Binder edits against thioredoxin reductase

The starting antibody Fv covered a surface of thioredoxin reductase formed by an exposed strand, neighbouring helices and the loops around them. Hydrophobic side chains lay among charged ones there. The effects described here were computed from the interfaces of predicted structures, and neither structures nor outcomes were measured.

Target sequence, possibly a single domain of the protein: MSKFGELIDVNIPVLLDFFAEESEPSKAMHDVLHDVAAALGDKAKVIKIDVEKNQELTEALRVKGLPTLIVYKDGEMKWRHTGTQDANTLISIIEEYL

Starting binder: VH: EVQLVESGGGLIQPGGSLRLSCAASGLTVSDYAMSWVRQAPGKGLEWVSVLSVGGSTKYAGSVKGRFTISRDNSKNTLYLQMNSLRAEDTAVYYCARLTLMQPYDVWGQGTTVTVSS VL: DIQMTQSPSSLSASVGDRVTITCRASQSVRDFLNWYQQKPGKAPKLLIYAADDLESGVPSRFSGSGSGTDFTLTISSLQPEDFATYYCQQTYSGYPWTFGPGTKVDIK

Structure prediction before any mutation:
């Protein structure tokens, strides 16, 4: 909980991707997130969260389906989506909070 | 099982100071963003301040520069130091826990601050 | 700052009535909209978060809907214990996180 708070309480946007090994749609986000990270560079953080290794956080965030994508800015959740998303859409969303 | 209990309210003259306390049980205050929310008599709810897990603080414009939110982890207690009090600060003050989904799911019962001119 | 309004400011209803309360934000808050119930002399109680997600332990007669700027709280069949004031709250735009002015629900 406190480690997560420190992770998201930063001045740049943070994109979280909740995934699991048994979820093919959530694993497919790897290439999408790579493209997002390449496009945004140091202007944003992109963090993958393995739900099996982060069960308490996953429950606290009410993650019900995979992938779940969340954008934070200044410690506040700004956008949330269950399901896959393309890189251009994610970049456009994150650019609102640069 | 989870409980927040406020204390330290009272009657004070304009310009005075008070420190409110919010003692937690069944939760660790440093694990959550914690807030003060107030309610003037017969009025609605007004957000006052937040202390993030990482220690950053934010304040409503009406109290900025006069109020300071803090915590003491060894006492599992949240505080609100209120200085230069004004009549419009008269309210019931609640402390509340912010969840990661961003609602306030646990509230204290409130402590009353009355600032009389 | 995002301004929140609620309508109506008060209403009178009978047990069993369907009650609808609206909340409007001055700009989009996406789905970051919460609803609280408050009884006289008591702290607020969370009912709905994320516009339409029911908090654990809240009766299923409560429901939320909406996104963006327009939101609705519905009580499908009003019960005696539901006479209270209801507040919406946005948690989308930085700080301050603003509450609506409240809607008082009284027994007819």
């Amino acid at each position: 909980m406190s480690k997560f708070g420190e992770l998201i309480d930063v001045n740049i946007p943070v994109l979280l991707d909740f995934f699991a090994e048994e979820s093919e749609p959530s694993k497919a986000m790897h290439d999408v997130l790579h493209d997002v990270a390449a496009a945004l560079g140091d202007k944003a953080k992109v963090i993958k969260i393995d739900v099996e290794k982060n069960q308490e956080l996953t429950e606290a965030l009410r993650v019900k389906g995979l992938p779940t994508l969340i954008v934070y800015k200044d410690g506040e959740m700004k956008w949330r989506h269950t399901g896959t998303q393309d890189a251009n859409t994610l970049i456009s969303i994150i650019e609102e909070y640069l | 099982e989870v409980q927040l209990v406020e204390s330290g309210g009272g009657l004070i003259q304009p310009g005075g100071s008070l420190r409110l306390s919010c003692a937690a049980s069944g939760l660790t205050v440093s694990d959550y963003a914690m807030s003060w929310v107030r309610q003037a008599p017969g009025k609605g709810l007004e957000w006052v301040s937040v202390l993030s897990v990482g220690g950053s603080t934010k304040y409503a414009g009406s109290v900025k520069g006069r109020f300071t939110i803090s915590r003491d982890n060894s006492k599992n207690t949240l505080y609100l130091q209120m200085n230069s009090l004004r009549a419009e600060d008269t309210a019931v003050y609640y402390c509340a826990r912010l969840t990661l989904m961003q609602p306030y799911d646990v509230w204290g019962q409130g402590t009353t601050v009355t600032v009389s001119s | 700052d995002i301004q929140m309004t609620q309508s109506p400011s008060s209403l009178s209803a009978s047990v069993g009535d369907r009650v609808t309360i609206t909340c409007r934000a001055s700009q989009s808050v996406r789905d970051f909209l919460n609803w609280y119930q408050q009884k006289p002399g008591k702290a607020p109680k969370l009912l709905i978060y994320a516009a339409d997600d029911l908090e654990s332990g809240v009766p299923s007669r409560f429901s939320g809907s909406g996104s963006g700027t327009d939101f609705t709280l519905t009580i499908s069949s009003l019960q005696p214990e539901d006479f209270a004031t209801y507040y919406c709250q946005q948690t989308y735009s930085g700080y301050p996180w603003t509450f609506g002015p409240g809607t008082k629900v009284d027994i007819k």

Binder residues carry the prefix H: for the heavy chain or L: for the light chain, and target residues have no prefix. Numbering runs sequentially along each chain and follows no antibody scheme. Each candidate was made from the working design, the best one so far, and compared with it.

Candidate 1. Predicted affinity after L:p.Phe32Trp stood far below that of the working design. In CDR-L1, L:Phe32 had rested against the target strand at Met77, Lys78 and Trp79. Tryptophan is also aromatic, but its larger ring system may not have fitted there. The candidate could not be placed reliably on the target, so its contacts were unknown.

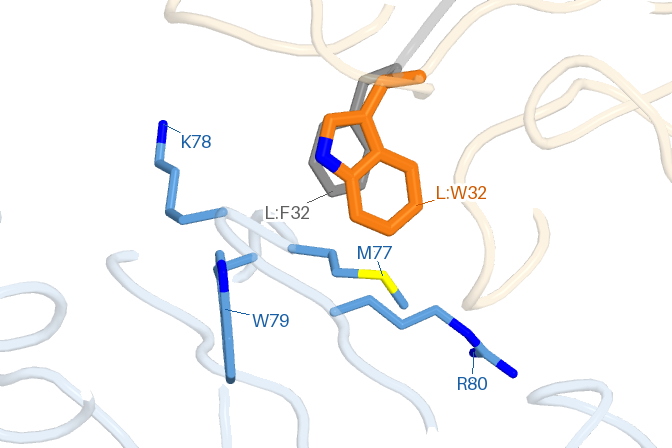
L:p.Phe32Trp beside Met77, Lys78, Trp79 and Arg80, with the old side chain in gray, the new one in orange and target residues in blue. Only one of the repeated predictions is pictured each time, with dashes for its possible hydrogen bonds; the description keeps to bonds found in a majority of the models.

Candidate 2. L:p.Tyr92Lys probably impaired binding severely. L:Tyr92 of CDR-L3 had lain against Lys78, hydrogen-bonding to it through the binder backbone, and had also hydrogen-bonded to Tyr97. No dependable model of the new complex emerged. Losing the ring and bringing a positive charge near Lys78 could both have contributed.

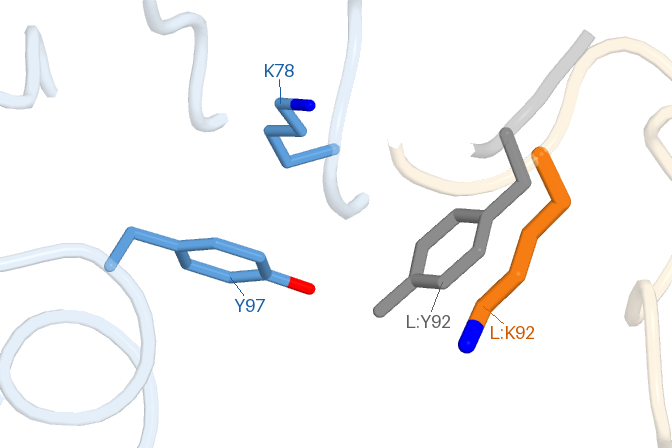
L:p.Tyr92Lys with Lys78 and Tyr97 of the target.

Candidate 3. Binding was modelled for L:p.Phe32Thr, which hurt it badly. The binding geometry was left uncertain, but a short, polar threonine would be expected to cover little of the surface that phenylalanine had occupied from Met77 to Trp79.

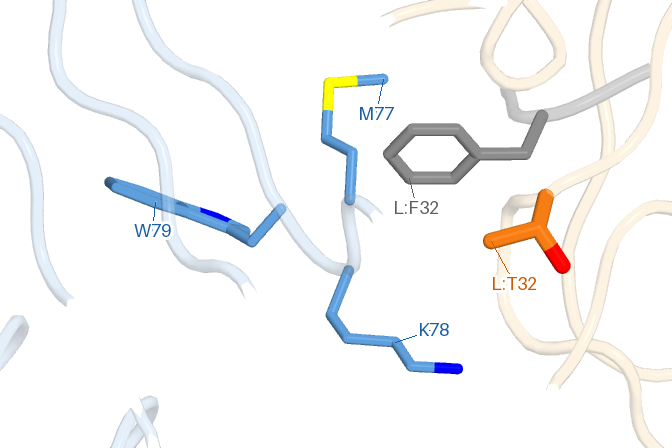
L:p.Phe32Thr next to Met77, Lys78 and Trp79.

Candidate 4. Comparing H:p.Val53Gly + L:p.Thr91Arg with the working design gave the working design a large advantage in predicted binding. H:Val53 of CDR-H2 had sat against the helix at Gly5, while L:Thr91 of CDR-L3 had only grazed Met77. Glycine may have removed useful packing, or arginine may have crowded the interface. With both edits present and no trustworthy placement, the cause could not be assigned.

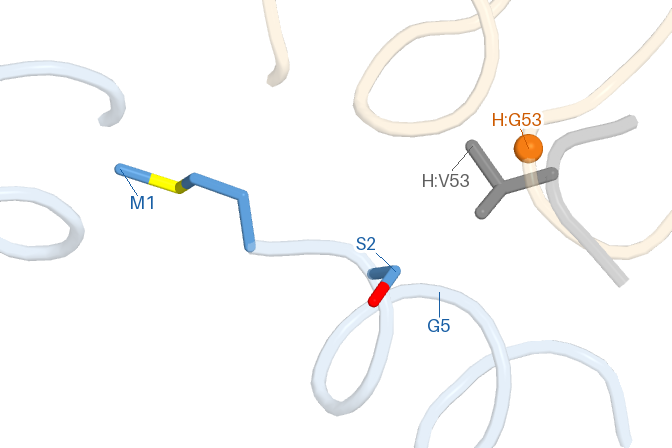
H:p.Val53Gly near Met1, Ser2 and Gly5.

Candidate 5. With L:p.Phe32Ile introduced, the computed affinity for the target fell sharply. The prediction did not settle on a bound arrangement. Isoleucine is hydrophobic but branched, which suggested that the strand at Met77, Lys78 and Trp79 needed the flat shape of phenylalanine as well as its nonpolar character.

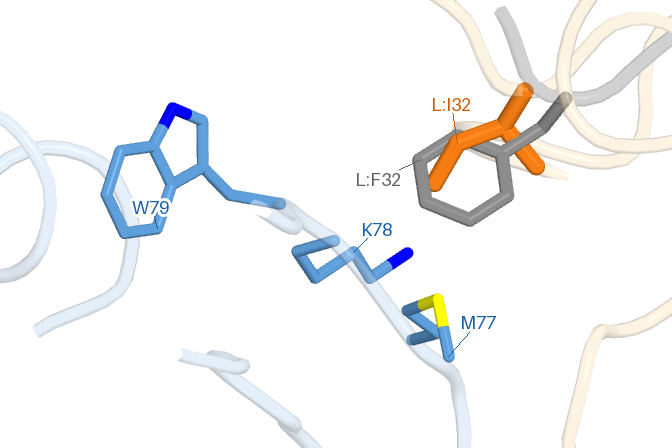
L:p.Phe32Ile facing Met77, Lys78 and Trp79.

Candidate 6. Expected affinity after L:p.Arg30Lys stood about level with that of the working design. L:Arg30 of CDR-L1 had leaned on Trp79 and formed a salt bridge with Glu96. Lysine kept the bridge and exchanged the Trp79 contact for a hydrogen bond to Tyr97, while L:Tyr92 gained a hydrogen bond to Glu96. Either positive side chain seemed to serve, and the working design retained arginine.

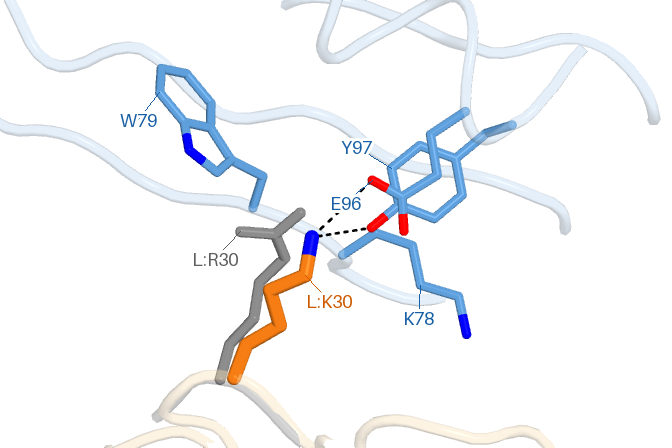
L:p.Arg30Lys among Lys78, Trp79, Glu96 and Tyr97.

Candidate 7. L:p.Phe32Tyr probably weakened binding greatly. The edit added only a hydroxyl to the ring that had lain along Met77, Lys78 and Trp79, yet the complex could no longer be modelled with confidence. The site may have lacked room or a hydrogen-bonding partner for that group.

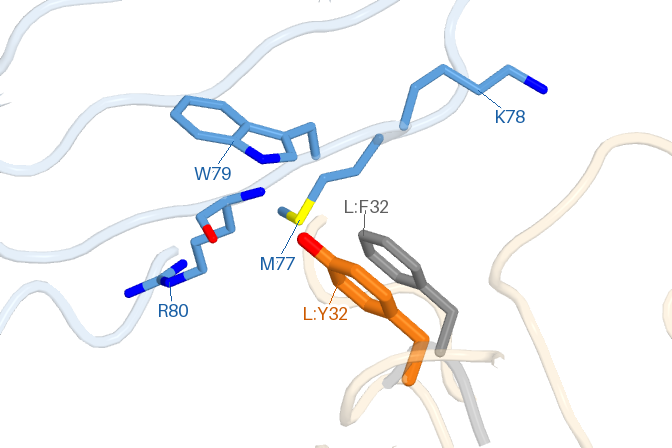
L:p.Phe32Tyr alongside Met77, Lys78, Trp79 and Arg80.

Candidate 8. Binding was computed for H:p.Leu100Ile, which reduced it. H:Leu100 of CDR-H3 had nestled against Met1, Phe4 and Leu61, a hydrophobic patch formed largely by helices. Isoleucine has the same size but branches closer to the backbone, so it may have fitted the patch less well. Its contacts could not be established.

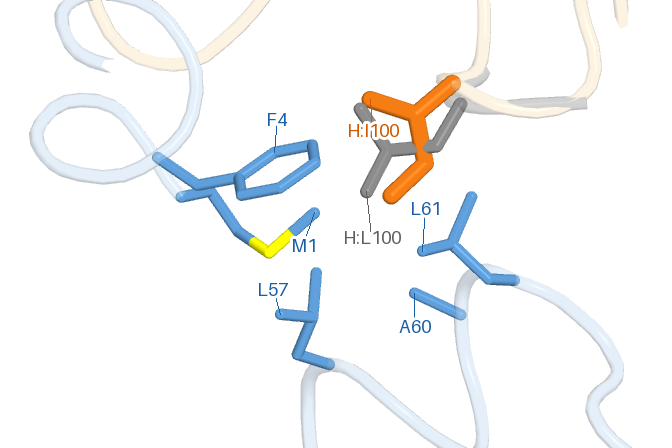
H:p.Leu100Ile with Met1, Phe4, Leu57, Ala60 and Leu61.

Candidate 9. Between L:p.Arg30Leu and the working design, predicted binding favored the working design. The model was too uncertain to show new contacts, but leucine could not have kept the salt bridge to Glu96. Since lysine had been tolerated without the Trp79 contact, charge appeared to matter more here than hydrophobic packing.

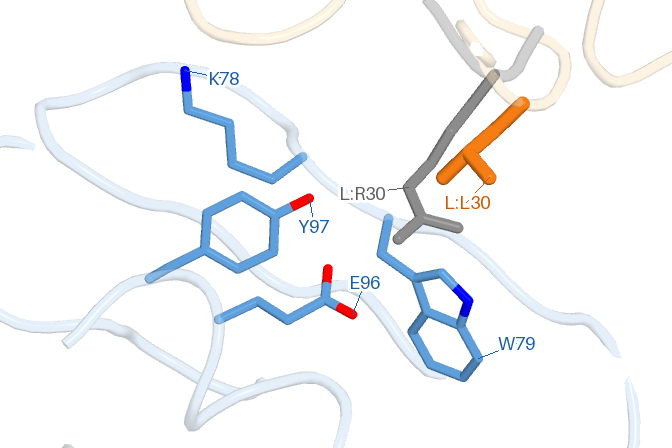
L:p.Arg30Leu near Lys78, Trp79, Glu96 and Tyr97.

Candidate 10. With L:p.Phe32Arg + L:p.Gly94Val introduced, modelled affinity dropped steeply. Arginine replaced the ring on the strand with a positive charge near Lys78. Valine may have strained CDR-L3, where the backbone of L:Gly94 had hydrogen-bonded to Glu76. No reliable complex was obtained. The earlier results made L:32 a likely cause, but the two effects were not separated.

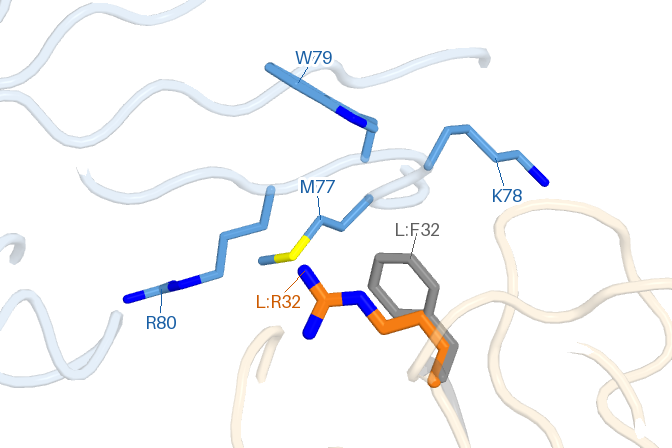
L:p.Phe32Arg, with the variant laid onto the earlier design's pose, beside Met77, Lys78, Trp79 and Arg80.

Candidate 11. Predicted affinity after H:p.Ser52His + L:p.Thr91Ser stood above that of the working design. In CDR-H2, H:Ser52 had only brushed Asp9, whereas histidine reached Gly75 and Glu76. The backbone of H:Gly54, H:Gly55 and H:Ser56 gained hydrogen bonds to Asp9, whose carboxylate is a natural partner for backbone amides. L:Thr91 had lightly touched Met77, and serine made no consistent contact. Packing of H:Asp31 on Met1 and of L:Arg30 on Trp79 was lost, as was the backbone bond from L:Tyr92 to Lys78. Better seating of CDR-H2 plausibly outweighed those losses, though neither edit was tested alone. Both entered the working design.

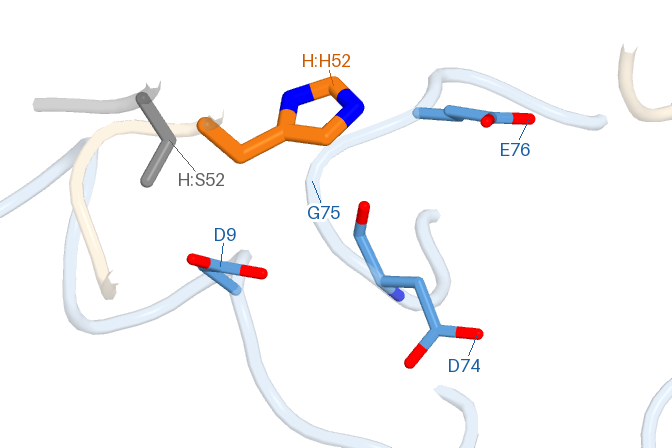
H:p.Ser52His with Asp9, Asp74, Gly75 and Glu76.

Candidate 12. H:p.Gly54Lys probably impaired binding heavily. H:Gly54 had bonded to Asp9 through its backbone, and the lysine version had no well-defined position on the target. A positive charge might seem suited to this acidic area, but the loop may have depended on the backbone freedom of glycine.

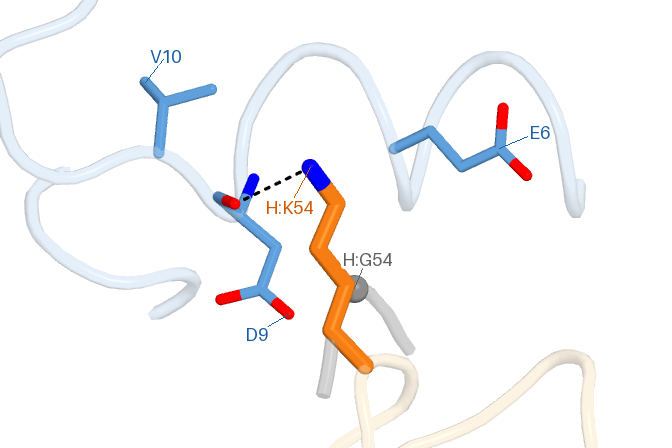
H:p.Gly54Lys near Glu6, Asp9 and Val10.

Candidate 13. Binding was modelled for H:p.Pro103Phe, which helped it greatly. H:Pro103 of CDR-H3 had made no lasting target contact, and phenylalanine only skimmed Arg62. Elsewhere, the backbone of H:Leu100 gained a hydrogen bond to Tyr72, while H:Lys58 came close to the like-charged Lys78. The direct contact did not explain so large a gain. Replacing the rigid proline may have let the loop settle more favorably. The edit was carried forward.

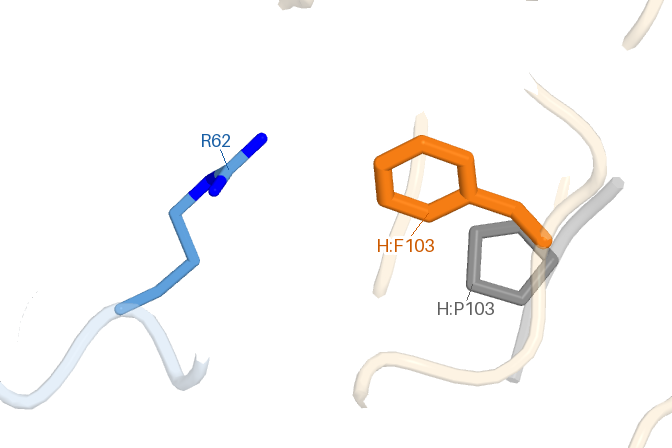
H:p.Pro103Phe beside Arg62.

Candidate 14. Setting H:p.Gly54Lys against the updated working design gave the advantage in computed binding to the working design. This time lysine could be seen lying against Glu6 and Asp9, but without a salt bridge. The backbone bonds from H:54 and H:Gly55 to Asp9 disappeared, along with packing of H:His52 on Gly75 and of H:Asp31 on Ser2. New contacts from L:Phe32 to Lys78 and from L:Tyr92 to Tyr97 apparently did not compensate. This supported the idea that lysine disturbed the seating of CDR-H2.

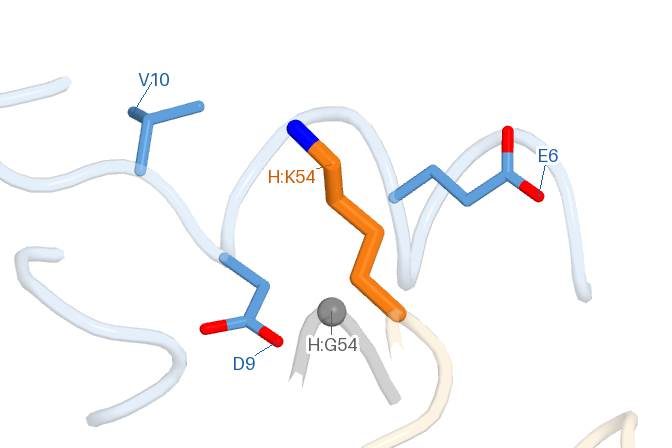
H:p.Gly54Lys in the updated design, with Glu6, Asp9 and Val10.

Candidate 15. With H:p.Gln102Asn introduced, the predicted affinity rose. Like glutamine before it, this CDR-H3 asparagine touched Met77 and hydrogen-bonded to its backbone. Packing of H:Asp31 on Ser2 and of H:Met101 on Arg80 was lost, as was a salt bridge from L:Asp53 to Lys64. The contacts therefore did not account for the gain, although a shorter amide might form the same bond at less cost in flexibility. The edit was kept.

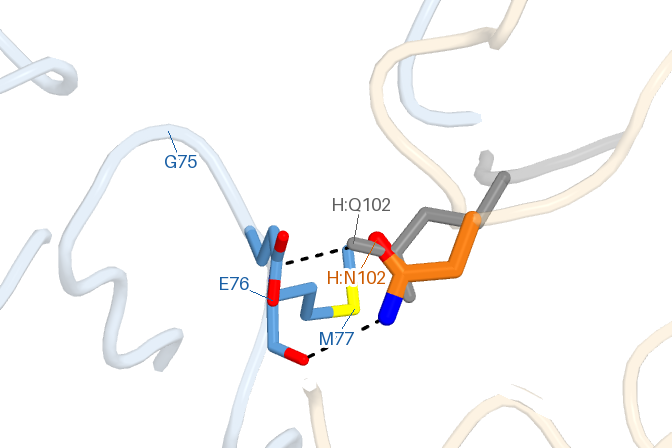
H:p.Gln102Asn next to Gly75, Glu76 and Met77.

Candidate 15 was the best design overall, carrying H:p.Ser52His + H:p.Gln102Asn + H:p.Pro103Phe + L:p.Thr91Ser. Its interface was modelled with confidence, and its predicted binding was far better than that of the starting binder.

Final binder: VH: EVQLVESGGGLIQPGGSLRLSCAASGLTVSDYAMSWVRQAPGKGLEWVSVLHVGGSTKYAGSVKGRFTISRDNSKNTLYLQMNSLRAEDTAVYYCARLTLMNFYDVWGQGTTVTVSS VL: DIQMTQSPSSLSASVGDRVTITCRASQSVRDFLNWYQQKPGKAPKLLIYAADDLESGVPSRFSGSGSGTDFTLTISSLQPEDFATYYCQQSYSGYPWTFGPGTKVDIK

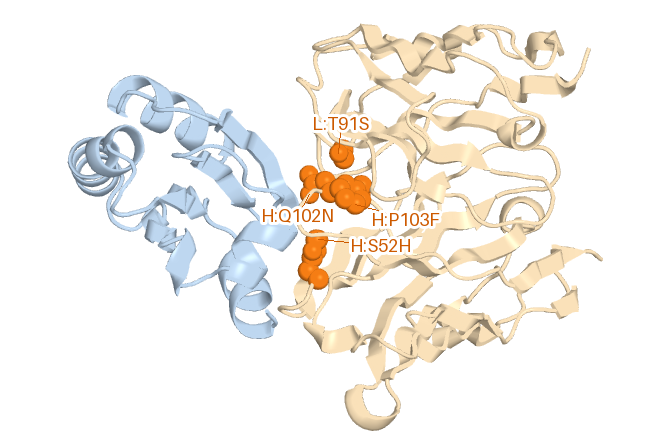
The whole final complex, with the target in pale blue, the binder in pale orange and the side chains that differ from the start as orange spheres.

The predictions favored a binder that fitted closely along the strand from Glu76 to Trp79, with phenylalanine at L:32 and a short amide at H:102 bonding to the Met77 backbone. They favored leucine at H:100 against Phe4 and Leu61, and phenylalanine over proline at H:103, perhaps for the sake of loop shape. Near Asp9 they favored glycine at H:54, within a loop that offered its backbone for hydrogen bonds. Histidine at H:52, tested only together with serine at L:91, reached Asp9 and the stretch from Asp74 to Glu76. In the final model, H:Met101, L:Tyr49 and L:Glu55 also surrounded Arg62, while H:Lys58 and L:Trp97 met Glu76, though none of these was varied. A positive charge at L:30 and tyrosine at L:92 were favored in the starting design, but neither featured among the main final contacts. The predictions argued against every replacement tried at L:32, even other aromatics, and against isoleucine at H:100, leucine at L:30, and lysine at L:92 or H:54.